# Side-chain substitutions in a nanobody against a Vibrio avirulence locus protein

The binding site on the Vibrio protein of avirulence locus posed a problem of mixed chemistry. Its helices, strands and loops placed many acidic side chains, and a few basic ones, beside aromatic and aliphatic surfaces. A binder had to cover the nonpolar patches while compensating the charged groups for the water they lost.

Target sequence: MKTWKNALSEGNLQQAITLIIEDIKASPKDAGLRSSFIELLCIDGDFERADDQLIQSIKLFPEYLSGASQLRHMVKAAQARKDFTGGAATAQFIEFDQQANELVVDLNLAIKNEEFDHGYELAQSLENMREQKPFLQGTREFEDVRDIDDRLSGYIELFSTAGNYFLVPIKNIKHLDIKQASSMLEHIWRPVEFDIEGLGEGEGHMPLTYIDSITDAQKLGRETDWRQLGESELFVGLGQKCWLVGDKALPIFELNTLSESKALA

Starting nanobody sequence: DVQLVESGGGLVQAGGSLRLSCAASGFTIIDYLVYWGRQAPGKGREWVSGIIGPRGITYYADSVKGRFTISRDNAKNTLYLQMNNLKPEDTALYYCARPKGTNRYLQYWGQGTQVTVSS

Every structure and binding outcome described here was computed rather than measured. Each mutant was made from the running best, initially the starting nanobody. Residues are numbered sequentially along each chain, without an antibody numbering scheme.

## Y32K

The binder's Tyr32, in CDR1, lay against target Asp247 and Lys248. Its substitution by lysine brought a large predicted improvement, and the mutant became the running best. Lys32 retained the contact with Asp247, while binder Arg98 lost its salt bridge to that residue and binder Thr102 reached target Leu244. A positive charge probably suited the neighbouring carboxylate, although Lys32 formed no salt bridge itself.

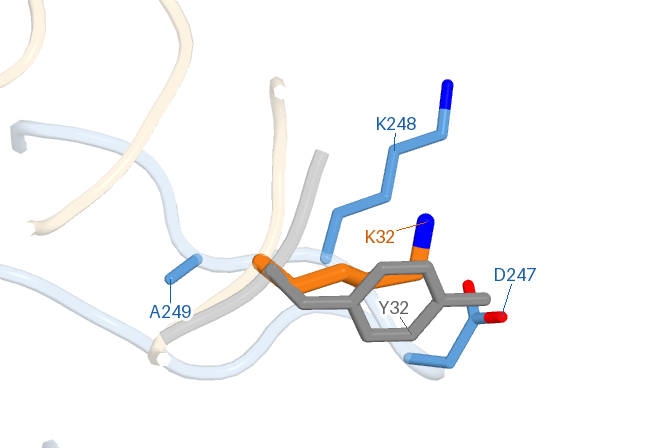
Y32K beside target Asp247, Lys248 and Ala249, with the old side chain in gray, the new one in orange and target residues in blue. Throughout, dashed lines are the polar contacts of just the one model drawn; a bond that most other predictions lack is treated as absent in the text.

## N103P

Proline replaced Asn103, a CDR3 residue resting on target Glu127. The computed verdict was strongly detrimental, and asparagine was retained. Pro103 only grazed target Glu127 and Gln132, although binder Arg55 and Thr102 gained contacts with target Phe253 and Arg146, respectively. Proline restricts the backbone and may have disfavoured the loop's bound shape.

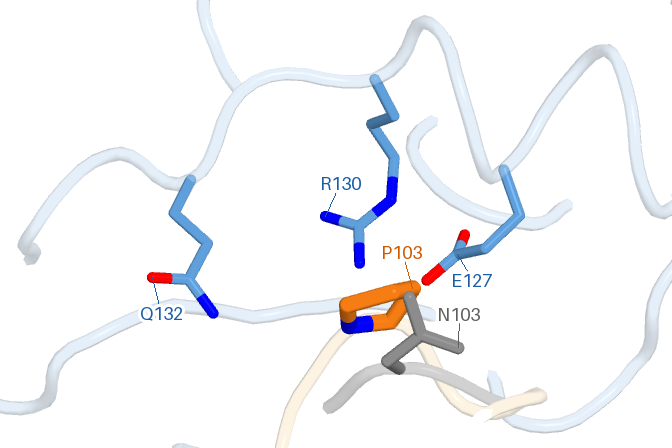
N103P near target Glu127, Arg130 and Gln132.

## K32E

This substitution reversed the charge of Lys32, which touched target Asp247. Predicted affinity turned out lower than that of the running best, so lysine stayed. Glu32 formed a salt bridge with target Lys248, and binder Arg98 regained its bridge to Asp247, but binder Thr102 left target Leu244. The new carboxylate also sat close to Asp247, a repulsion that plausibly outweighed the added pairings.

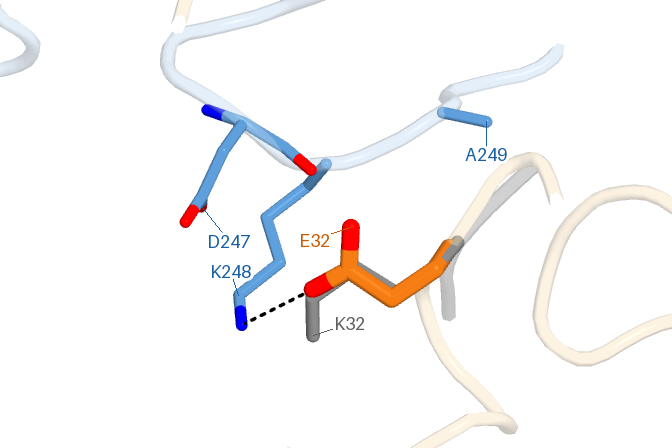
K32E beside target Asp247, Lys248 and Ala249.

## R104P

In CDR3, Arg104 formed a salt bridge with target Asp150, lay against target Arg146 and Phe235, and made backbone-mediated hydrogen bonds with target Glu127 and Glu233. Introducing proline was predicted to lower binding sharply, and the mutant was set aside. Pro104 touched Glu127 and Arg146 but reproduced none of those polar bonds, which probably accounted for much of the loss.

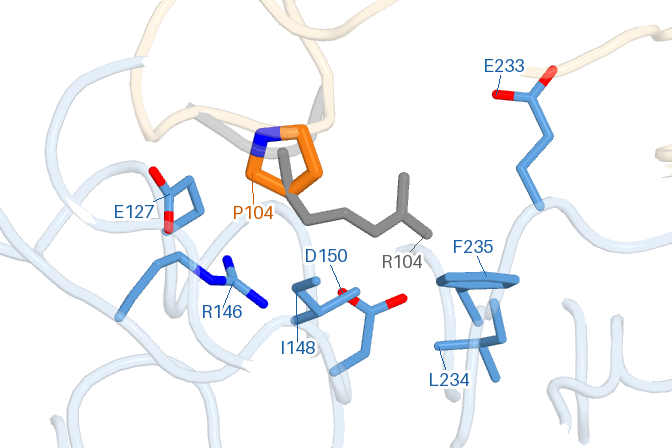
R104P among target Glu127, Arg146, Asp150, Glu233 and Phe235.

## D31R

Asp31 in CDR1 paired its charge with target Lys248 and shared a main-chain hydrogen bond with target Ala249. As for arginine at this position, it hurt predicted binding severely and was not carried forward. The mutant could not be placed reliably on the target, leaving its contacts unknown. A likely cause was the change from attraction to repulsion at Lys248.

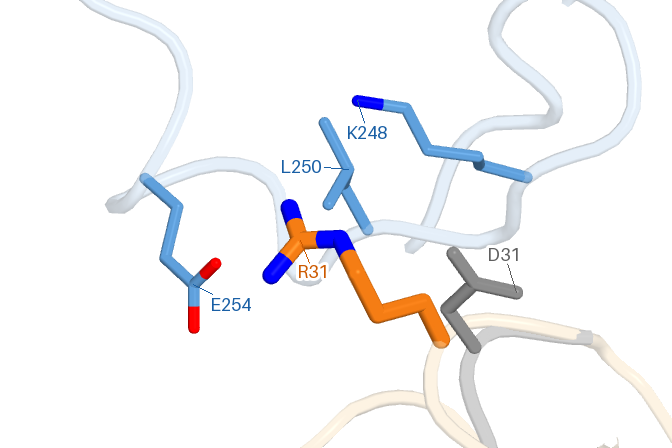
D31R with target Lys248, Leu250 and Glu254.

## Y105F

Tyr105 in CDR3 covered the target's helical residues Tyr120, Ala123, Gln124 and Glu127 and hydrogen-bonded to target Asp150. When phenylalanine was examined here, modelled binding was enhanced, giving a new running best. Phe105 preserved the helical contacts without the bond to Asp150, and binder Thr102 added a hydrogen bond to target Arg130. The tyrosine hydroxyl may have cost more to desolvate than its bond returned.

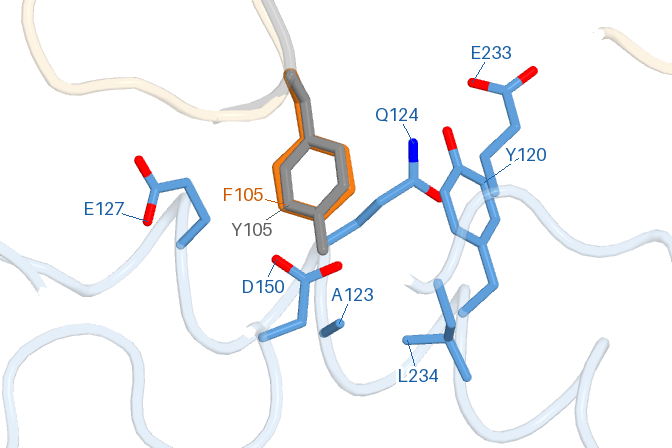
Y105F beside target Tyr120, Ala123, Gln124, Glu127 and Asp150.

## R104E

Glutamate replaced Arg104, which still engaged target Asp150 and the backbone of target Glu233, despite lying near the like charge of target Arg146. The result was a large predicted impairment, and arginine remained. No dependable binding geometry emerged. Any attraction to Arg146 was presumably too weak to offset placing an acid beside Asp150.

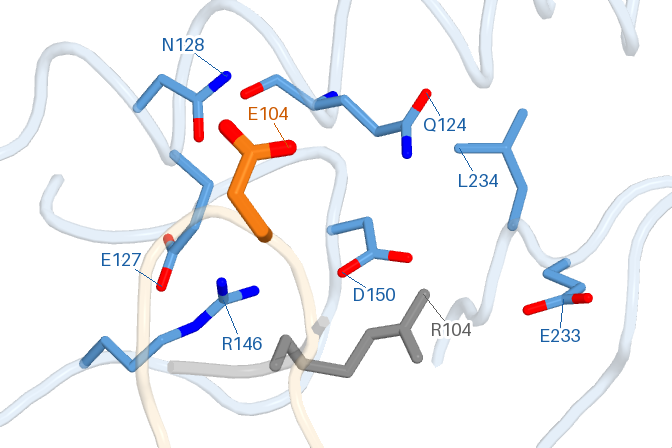
R104E laid onto the earlier design's pose, near target Glu127, Arg146, Asp150 and Glu233.

## F105H

Phe105, spanning target Tyr120, Ala123, Gln124 and Glu127, was changed to histidine. The prediction judged this detrimental, leaving the running best unchanged. His105 lost Ala123 but kept the other contacts. Its smaller, more polar ring probably covered the helical surface less effectively.

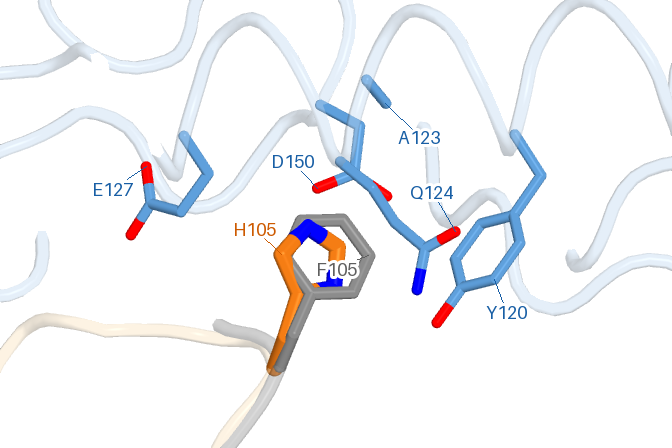
F105H against target Tyr120, Ala123, Gln124 and Glu127.

## I57Y

Ile57 in CDR2 made only glancing contact with target Thr224 and Pro251. Following substitution by tyrosine, computed affinity was higher, and this mutant became the running best. Tyr57 settled against both residues, suggesting that its longer, flat side chain filled space beyond the reach of isoleucine. Elsewhere, binder Lys32 no longer approached target Lys248 closely, and binder Thr102 lost its added hydrogen bond to target Arg130.

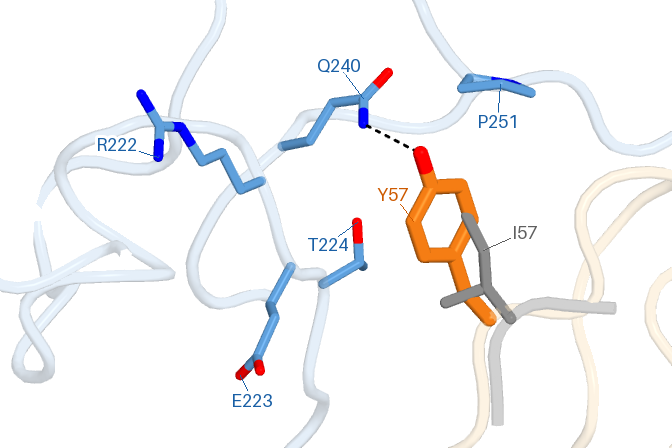
I57Y near target Thr224, Gln240 and Pro251.

## K32H and I52L

This mutant combined histidine in place of Lys32, which touched target Asp247, with leucine in place of CDR2 Ile52, which touched target Trp226 and Cys242. Introducing the pair was expected to lower binding, and neither was kept. His32 hydrogen-bonded to the Asp247 backbone and met target Lys248, while Leu52 exchanged Trp226 for target Ala249. Binder Trp47, Pro54 and Tyr59 also lost contacts. Reduced positive charge or altered packing could have been responsible, but their effects could not be separated.

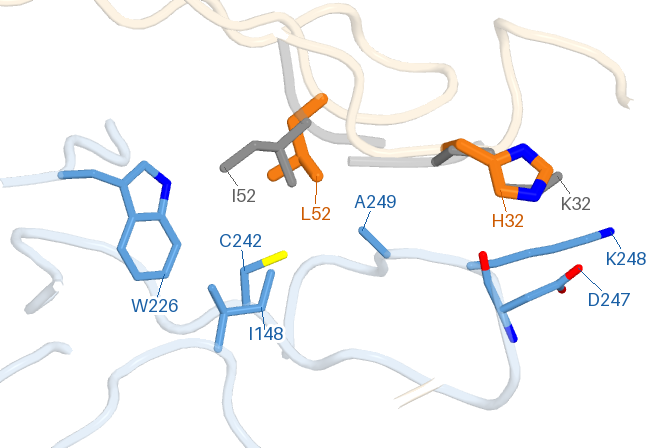
K32H and I52L with target Trp226, Cys242, Asp247, Lys248 and Ala249.

## Y59E

Tyr59 in CDR2 lay across target Asp225, Trp226 and Phe235. Glutamate in its place greatly hurt modelled binding, so tyrosine was retained. Glu59 gained a salt bridge to target Arg227 but abandoned the aromatic residues and brought a like charge against Asp225, which lost its bridge to binder Lys65. The new ion pair apparently could not repay the lost packing and added repulsion.

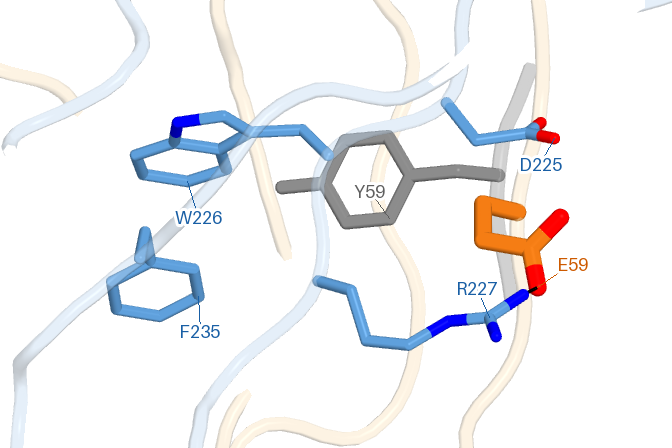
Y59E beside target Asp225, Trp226, Arg227 and Phe235.

## R104G

Glycine removed the Arg104 side chain, which contacted target Asp150, Phe235 and the Glu233 backbone. Predicted binding was greatly diminished, and the running best stood. The modelled arrangement was too uncertain to interpret. Together with the proline and glutamate mutants, this result suggested that the arginine side chain itself mattered, since chemically very different replacements all fared poorly.

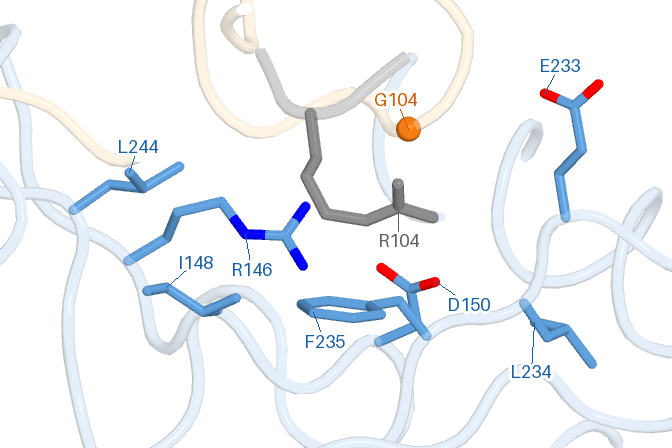
R104G superimposed on the earlier design's pose, among target Arg146, Asp150, Glu233 and Phe235.

## F105I

Isoleucine replaced the Phe105 ring that rested on target Tyr120, Ala123, Gln124 and Glu127. The prediction was an impairment, and phenylalanine stayed. Ile105 reached only Gln124 and Glu127, while neighbouring binder Arg104 lost packing against target Asp150 and Phe235. Hydrophobicity alone seemed insufficient without the breadth of an aromatic ring.

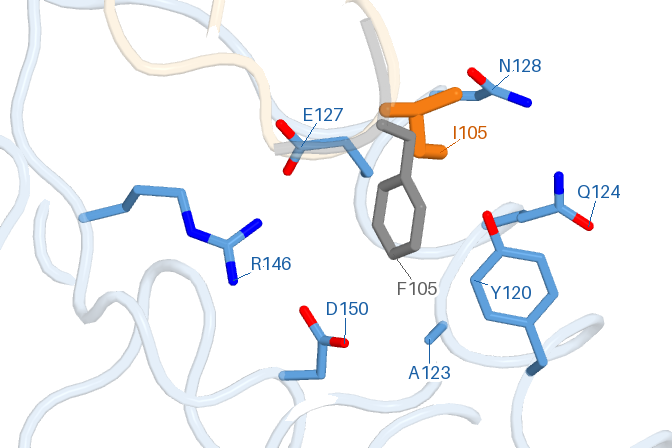
F105I near target Tyr120, Ala123, Gln124 and Glu127.

## V34L and P54S

Val34 in CDR1, which had no persistent target contact, became leucine, while Pro54 in CDR2, which touched target Leu250, became serine. The computed verdict was beneficial, and both entered the running best. Leu34 still lacked a steady contact, and Ser54 merely brushed target Ala249, so their own contacts did not explain the gain. Binder Leu33, Trp47 and Arg104 gained packing against target Leu244, Glu233 and Arg146, respectively. The loops may have adjusted, but neither substitution could be credited alone.

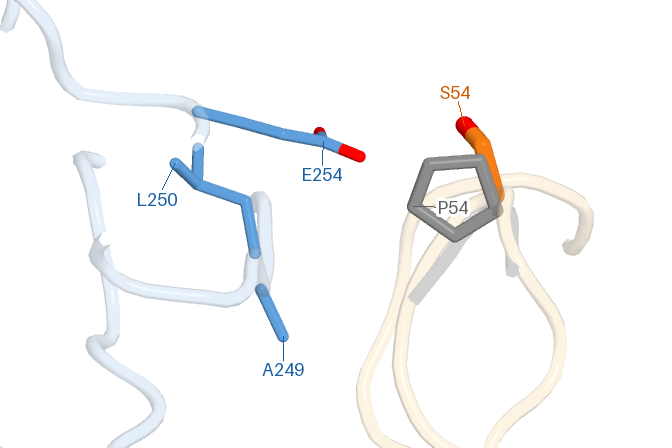
P54S near target Ala249, Leu250 and Glu254.

## L33I

Leu33 in CDR1, seated against target Ile148 and Leu244, was changed to isoleucine. Predicted affinity came out lower, and leucine was retained. Ile33 kept both contacts and added target Ala249, and binder Arg98 again paired with target Asp247. However, binder Trp47 and Ile52 lost contact with target Glu233 and Cys242, respectively. Branching nearer the backbone may have disturbed the surrounding fit.

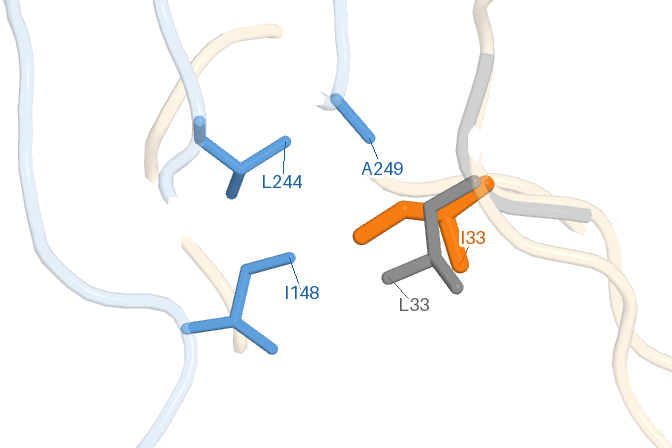
L33I against target Ile148, Leu244 and Ala249.

## The combined substitutions and the target's preferences

The best design overall carried Y32K, V34L, P54S, I57Y and Y105F. It was predicted to bind far better than the starting nanobody, with a confidently modelled interface.

Final sequence: DVQLVESGGGLVQAGGSLRLSCAASGFTIIDKLLYWGRQAPGKGREWVSGIIGSRGYTYYADSVKGRFTISRDNAKNTLYLQMNNLKPEDTALYYCARPKGTNRFLQYWGQGTQVTVSS

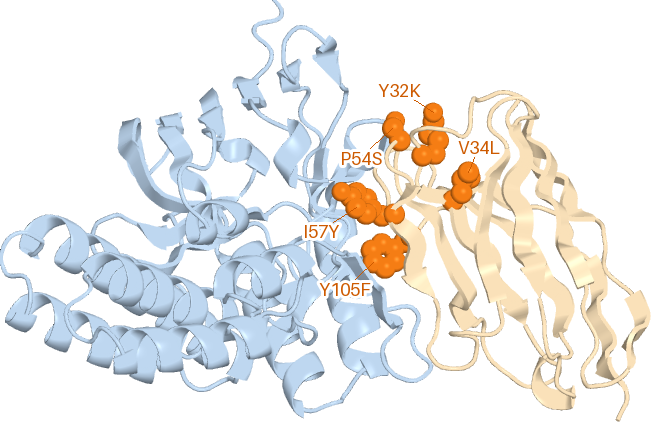
The final complex, with the target in pale blue, the binder in pale orange and side chains that differ from the start as orange spheres.

The predictions favoured charges matched to their local partners: binder Arg104 at target Asp150, binder Asp31 at target Lys248, and binder Lys32 beside target Asp247. They also favoured broad aromatic side chains, with binder Phe105 on the target helix around Ala123, binder Tyr59 on target Trp226 and Phe235, and binder Tyr57 on target Thr224 and Pro251. Elsewhere in the binder, leucine was preferred to isoleucine at position 33, while Leu34 and Ser54 were supported only as a pair.

The computed results argued against proline at binder position 103, replacement of Arg104, charge reversal at positions 31 and 32, an acid at 59, and smaller or more polar side chains at 105. An extra salt bridge or hydrogen bond was no assurance of better predicted binding, particularly when it came with lost packing or a nearby like charge.